Engineer: The target is ribonuclease VapC9: MAFNRIWGDKIHKTVILDSNAILMFFEFSIDWEKELSRLLGGYHLVVPTAVIQELRILATRNKGQKKAAAALKLIGKYDTISQEANTADEALMKIAEKTQGIVVTNDIELRDRLKNRGFPVIFLRGKKKLVLDE
The starting minibinder is: MSIFEYFEELLRLARDHPELFEILQEAYDYVREAERENPGGEEDEEDEEFLRMFLRLVYNYARNGNFQYSAEIFRQIGPLAFQ

Predicted complex (target, then binder):
């Protein structure tokens, strides 16, 4: 149980999943919840609706559709968050700012944009470990 | 590991865990029967790779002792993996 749910403290971190991270977790068989626990202790996973929509589109393609469909099933238990934006990357940036949360992504351009704005990022290194870049 | 090696190792790990063992045995029987009927025939490379990735995920949870979640993953994702 997250500590702040009992006493209203903000000690747990909001973790925001990008679609490429979810796909890589499946592809490389990453236990991302175990890794996030190791890095952060208490955390709360959210999936932006833009990311869900992106995965749904990928699941209709003729290549990679099974991975996208599997990704959708794996994240079905997490809370979602809606954010008005022109792109999924923009939505992730706005959610990170609003929640003081940490984006999980391996998209180099998005990682650089987040770092330049002073936001922490979690990414997968070596197909095996999550790394917190602050 | 090959697909059959993953099945055999998973069955060994799950031998005392019927929540996973029974669905594994059914899936393994299915894949063996499909291979006998069409040895090396119609399996496309992407479907085979997906099945391998799926079994590796199940295996990683099972070898860490998380048999309930391994069975849940199998129930949710298995229909995508077995044609």
């Amino acid at each position: 149980m997250a500590f702040n749910r009992i006493w209203g403290d903000k000690i747990h971190k909001t973790v925001i999943l990008d679609s490429n991270a979810i796909l890589m977790f499946f592809e490389f068989s990453i236990d991302w919840e175990k890794e996030l626990s190791r890095l952060l202790g208490g955390y709360h996973l959210v999936v932006p609706t833009a990311v869900i929509q992106e995965l749904r589109i990928l699941a209709t393609r003729n290549k990679g559709q099974k991975k996208a469909a599997a990704a959708l099933k794996l994240i079905g238990k997490y809370d979602t968050i809606s954010q008005e934006a022109n792109t999924a990357d923009e939505a992730l940036m706005k959610i990170a700012e609003k929640t003081q949360g940490i984006v999980v992504t391996n998209d180099i351009e998005l990682r650089d944009r987040l770092k330049n704005r002073g936001f922490p990022v979690i990414f997968l290194r070596g197909k095996k470990k999550l790394v917190l870049d602050e | 590991m090959s697909i059959f090696e993953y099945f055999e190792e998973l069955l060994r790990l799950a031998r005392d865990h019927p929540e996973l063992f029974e669905i594994l045995q059914e899936a393994y029987d299915y894949v063996r029967e499909a291979e006998r009927e069409n040895p090396g025939g119609e399996e496309d490379e992407e479907d085979e790779e997906f099945l391998r990735m799926f079994l590796r995920l199940v295996y990683n949870y099972a070898r860490n002792g998380n048999f309930q979640y391994s069975a849940e993953i199998f129930r949710q994702i298995g229909p995508l993996a077995f044609q």

Analyst: Every structure and outcome here is a computed prediction, and none comes from an assay.

Engineer: Do F50E and Q83W make the binder stickier to the target?

Analyst: No, it is predicted to be far less sticky. F50, in the binder's third helix, rests against target F26, K66, K67 and A70, while Q83, at the tail, only grazes K66. The variant has no reliable placement on the target. Putting a charge into a greasy contact is the likelier cause, though the swaps come together.

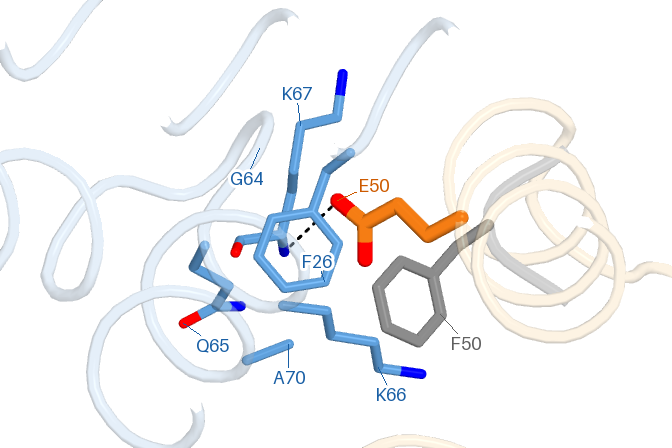
F50E beside target F26, K66, K67 and A70, with the old side chain gray, the new one orange and target residues blue. In every panel, a dashed line is a polar contact in that particular model; only those that persist from model to model count as bonds in the text.

Engineer: With E46R, is binding tightened or loosened?

Analyst: Loosened, by the look of the prediction. E46, also in helix 3, lies against target K63 and hydrogen-bonds to the backbone of G64. Arginine keeps the K63 contact but loses the bond and brings two positive charges together, probably an unfavorable trade.

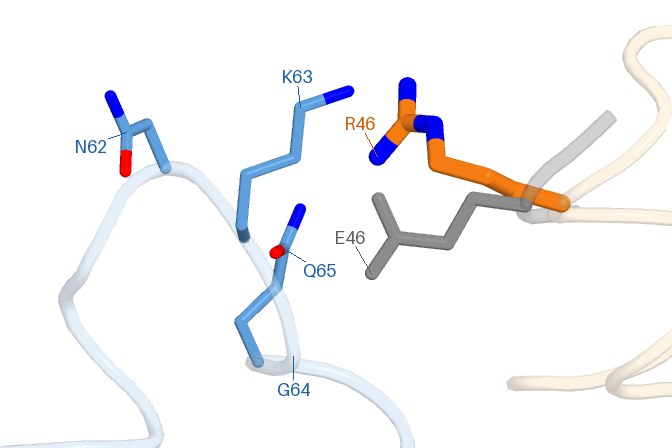
E46R beside target K63 and G64.

Engineer: With G40H and Q76F, would the binder hold on more firmly?

Analyst: No, less firmly in the model. Binder loop position 40 makes no lasting contact with either residue. In helix 4, F76 leans on target K73, which glutamine only brushed, and binder Y69 gains contact with target K77. These added contacts don't explain the decline.

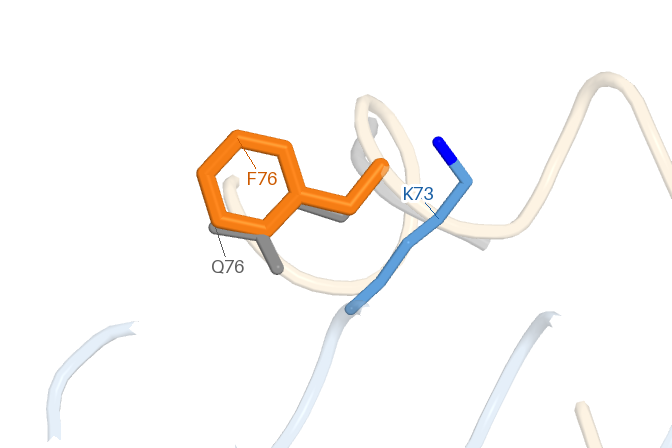
Q76F beside target K73.

Engineer: If R56I and N64F go in, is the complex more or less stable?

Analyst: Less stable, as computed. R56, in helix 3, hydrogen-bonds to target S29 and the backbone of E27. Isoleucine still touches S29, but its side chain cannot form those bonds. Binder position 64 skims target K34 either way. The visible loss is at 56, though either swap could contribute.

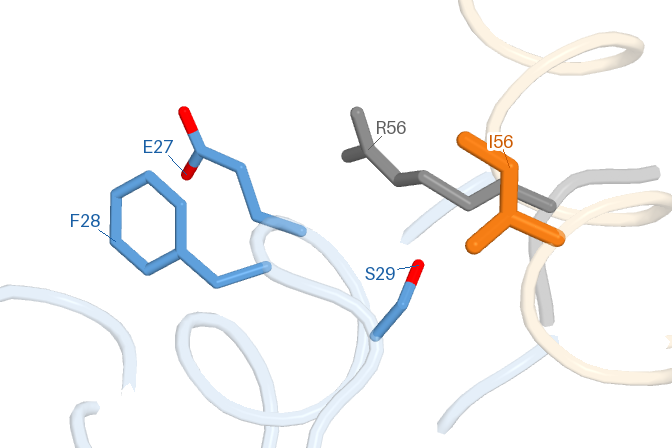
R56I beside target E27, F28 and S29.

Engineer: Does F50Y give the target a stronger partner than the template, our best design so far?

Analyst: No, a weaker one is predicted. Tyrosine keeps target K66, K67 and A70 but loses F26. It differs only by a hydroxyl, which suggests this spot has little tolerance for extra length or polarity.

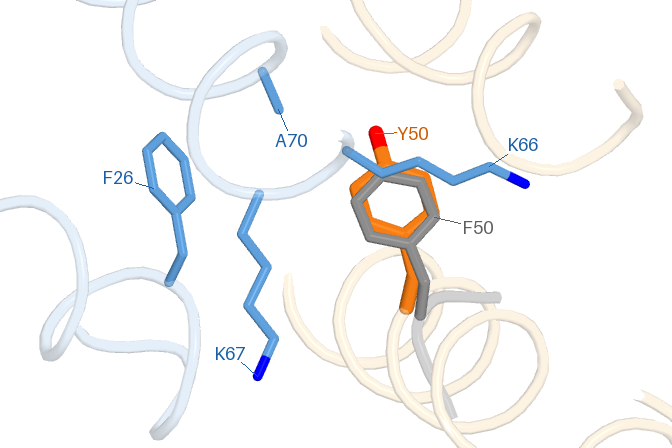
F50Y beside target F26, K66, K67 and A70.

Engineer: Could N60S and Q76L give the binder a tighter hold?

Analyst: Yes, the modelled hold is tighter, and this variant becomes the template. In helix 3, N60 hydrogen-bonds to the backbone of target S29, whereas serine hardly reaches it. L76 only brushes target K73, as glutamine did, and binder I77 loses its contact with K73. The contacts don't account for the gain or show which swap deserves credit.

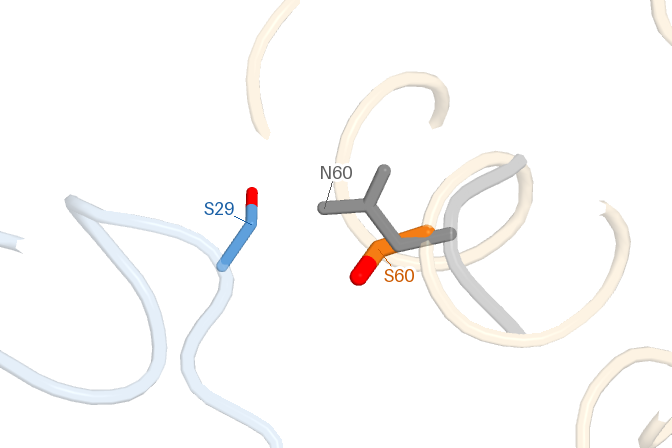
N60S beside target S29.

Engineer: Do F50M and N64A make this new template stickier?

Analyst: No, much less sticky in the prediction. Methionine reaches target F26 and K66 but not K67 or A70, and binder L80 loses its backbone hydrogen bond to K66. A64 gives up only a faint touch on target K34. I suspect a flexible chain fills the space less well than the flat ring, though the swaps aren't separated.

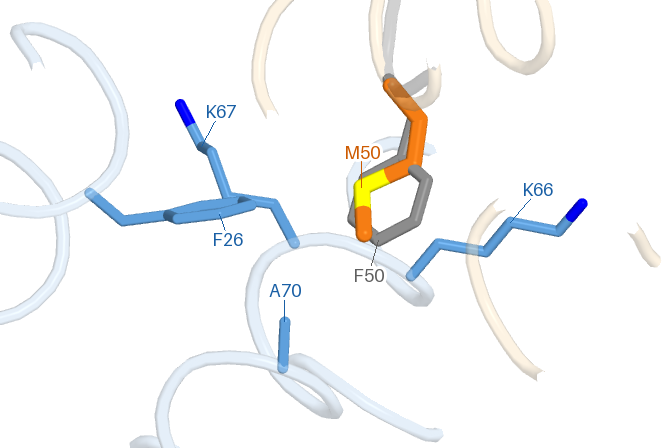
F50M beside target F26, K66, K67 and A70.

Engineer: Do Y61W and I77K tighten or loosen binding?

Analyst: They loosen it greatly, the model suggests, leaving no convincing bound arrangement. Y61, in helix 3, rests on target D31 and hydrogen-bonds to it. I77, in helix 4, sits on target A70 and L74. Tryptophan lacks the hydroxyl and lysine brings charge to a nonpolar patch, so either could be responsible.

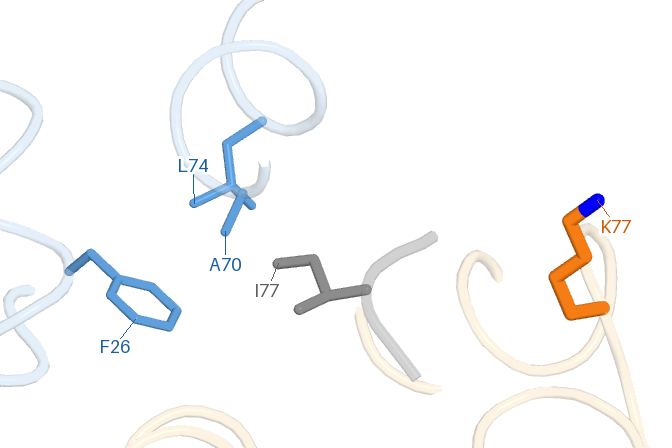
I77K laid onto the template's pose, beside target F26, A70 and L74.

Engineer: Would the binder hold on more firmly with D29A?

Analyst: No, it is expected to hold about as firmly as before. Binder position 29 is in helix 2, and neither aspartate nor alanine keeps contact with the target, which fits the lack of change. The template keeps D29.

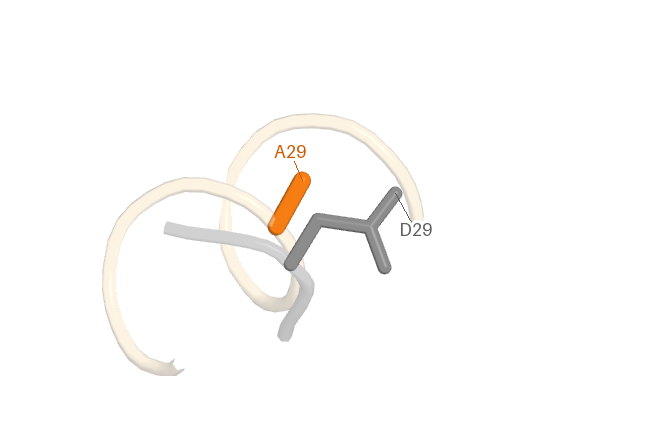
D29A, with no target residue near enough to draw.

Engineer: Is the complex more or less stable with R56V and Y61K?

Analyst: Far less stable in the prediction, with no dependable placement. The swaps remove the side chains that bond to target E27, S29 and D31. Lysine might seem a good partner for D31, but it lacks tyrosine's broad ring, and valine cannot replace arginine's polar end. The blame can't be divided.

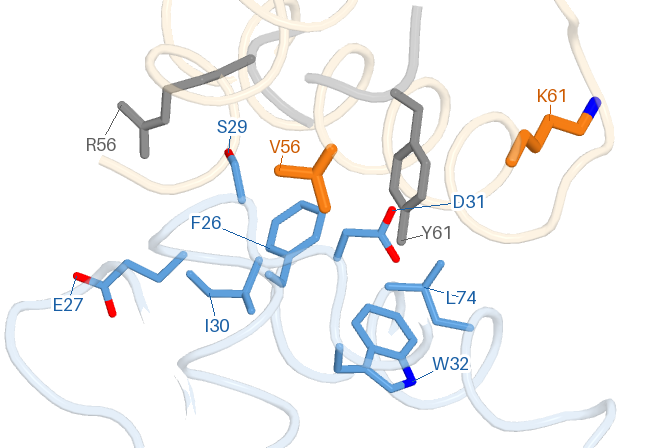
Y61K and R56V laid onto the template's pose, beside target E27, S29 and D31.

Engineer: Do R56S and L57S give the target a stronger partner?

Analyst: No, a roughly equivalent one as modelled, so the template stays. S56 loses arginine's hydrogen bonds. Its neighbor S57 gives up leucine's contact with target F26 but hydrogen-bonds to S29. Binder Y61 shifts its bond from target D31 to the backbone of I30, while binder M53 and L76 gain contacts with K67 and K73. These adjustments may offset the losses, so R56's bonds appear dispensable in this combination.

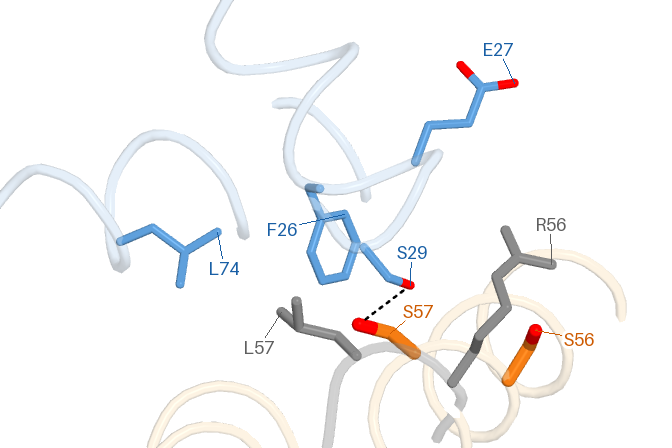
L57S and R56S beside target F26, E27 and S29.

Engineer: Could R56L give a tighter hold?

Analyst: No, the computed hold is looser. Leucine loses both hydrogen bonds and scarcely meets target S29. Isoleucine and valine here also come in poorer variants, while serine comes in a neutral one, so this spot plausibly prefers a polar side chain.

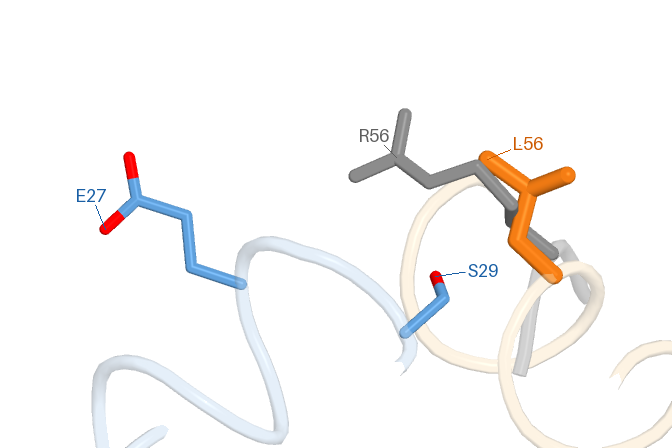
R56L beside target E27 and S29.

Engineer: Does L76T make the binder stickier?

Analyst: No, less sticky by prediction. Both residues merely graze target K73, so the contacts don't explain it. Threonine's branching near the backbone generally suits helices less than leucine does, and it may unsettle helix 4.

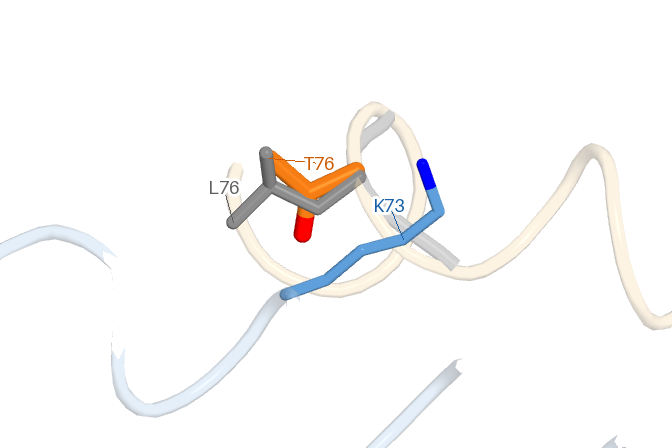
L76T beside target K73.

Engineer: With L80F, is binding tightened or loosened?

Analyst: Sharply loosened, going by the model. L80, in helix 4, nestles against target A69, A70 and K73, and its backbone hydrogen-bonds to K66. Phenylalanine keeps most of that but loses A70, and binder M53 comes off target F26. The larger ring may prop the surfaces apart, despite new contacts with target K34 and K77 elsewhere.

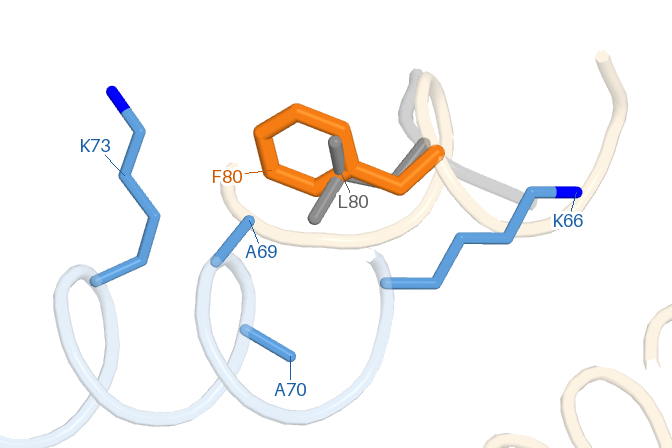
L80F beside target K66, A69, A70 and K73.

Engineer: Given L76F and L80W, would the binder grip more firmly?

Analyst: No, far less firmly as computed, and no credible bound structure emerges. L76 only skirts target K73, but L80 lies on the two target alanines. Tryptophan probably crowds that spot, as phenylalanine seems to, although F76 may share the blame.

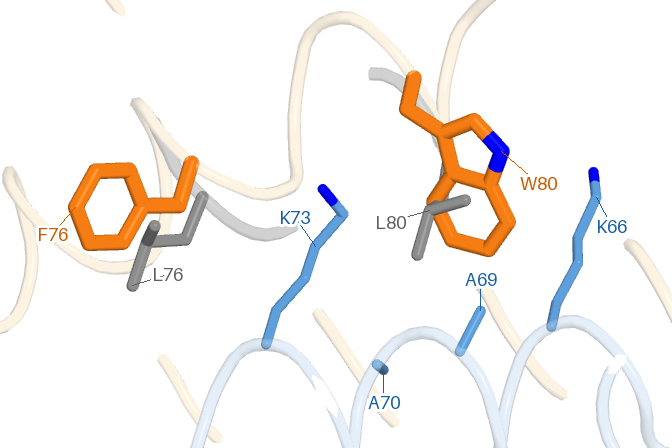
L80W and L76F laid onto the template's pose, beside target K66, A69, A70 and K73.

Engineer: If M53L and L80E go in, is the complex more or less stable?

Analyst: Much less stable, the prediction says. M53, in helix 3, lies on target F26 and E27, which leucine hardly reaches. E80 forms a salt bridge with target K73 but loses A69, A70 and the backbone bond to K66. One charge pair apparently cannot repay the close fit lost at two positions.

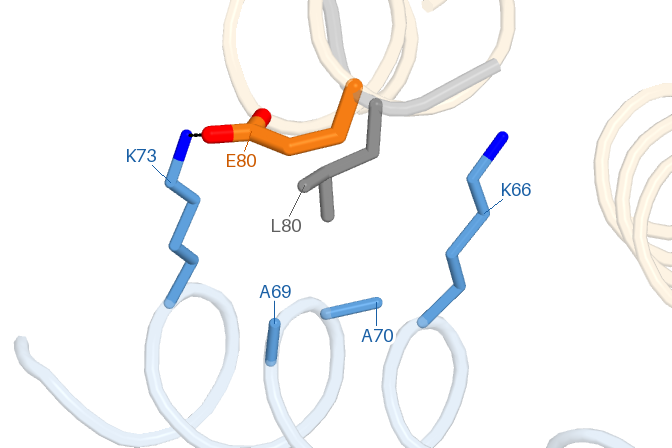
L80E beside target K66, A69, A70 and K73.

Engineer: Does Y69K give the target a stronger partner?

Analyst: Yes, a stronger one in the model, and it becomes the template. Binder Y69, in helix 4, only brushes target W32, L74 and K77. Lysine forms a salt bridge with target E33, while binder L76 settles onto K73 and L74 and binder I77 regains K73. Those gains seem to outweigh the like charge of nearby target K77.

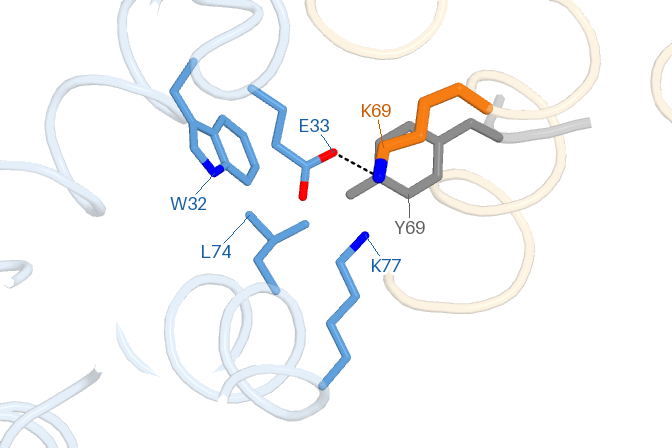
Y69K beside target W32, E33, L74 and K77.

Engineer: Could F50L and L57V give a tighter hold?

Analyst: No, a far looser hold is predicted, with no trustworthy placement. In the template, both F50 and L57 touch target F26, and both swaps shrink the side chain. Since L57S is tolerated alongside R56S, losing the ring at 50 is the likelier cause, though that is an inference.

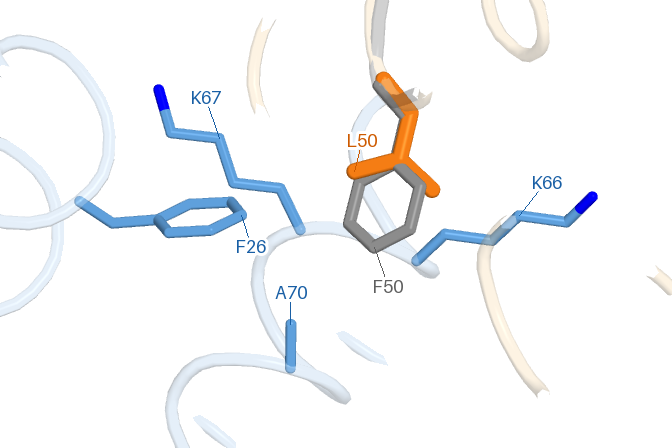
F50L beside target F26, K66, K67 and A70.

Engineer: Which design is best overall?

Analyst: The one carrying N60S, Q76L and Y69K. It is predicted to bind far better than the start, with a confidently modelled interface.
Its sequence is: MSIFEYFEELLRLARDHPELFEILQEAYDYVREAERENPGGEEDEEDEEFLRMFLRLVYSYARNGNFQKSAEIFRLIGPLAFQ

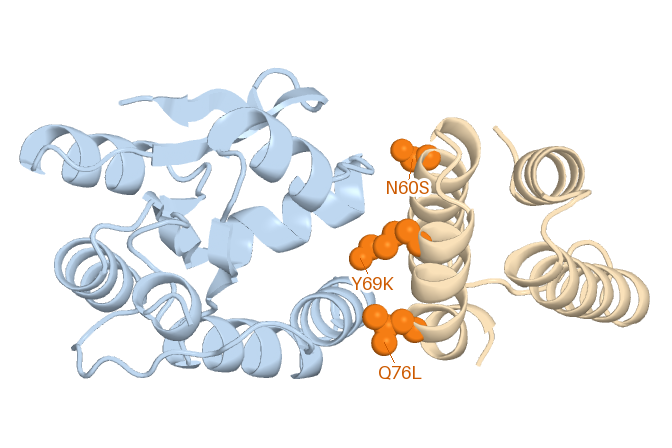
The final complex, with the target pale blue, the binder pale orange and the side chains that differ from the start as orange spheres.

Engineer: What does this target want from a binder?

Analyst: The predictions favor a close nonpolar fit from helices 3 and 4 over target F26, A69, A70 and L74 and the neighboring lysine stems. Binder F50 and L80 carry it most clearly, since every variant replacing either fares worse. M53, L57 and I77 complete the patch, though they are only changed in pairs. At 76, leucine is preferred to threonine.

Around that patch, they favor polar partners: binder E46 by target K63 and G64, D47 by K66, and K69 by E33. Position 56 seems to suit a polar residue near target S29, and Y61 is best kept against D31. Serine at 60 belongs to an improving pair, but its own contribution is unknown.

They disfavor charge in the nonpolar patch, large rings at 80, greasy side chains at 56 and a positive charge at 46. A new contact or salt bridge is not enough if it costs the fit that is already there.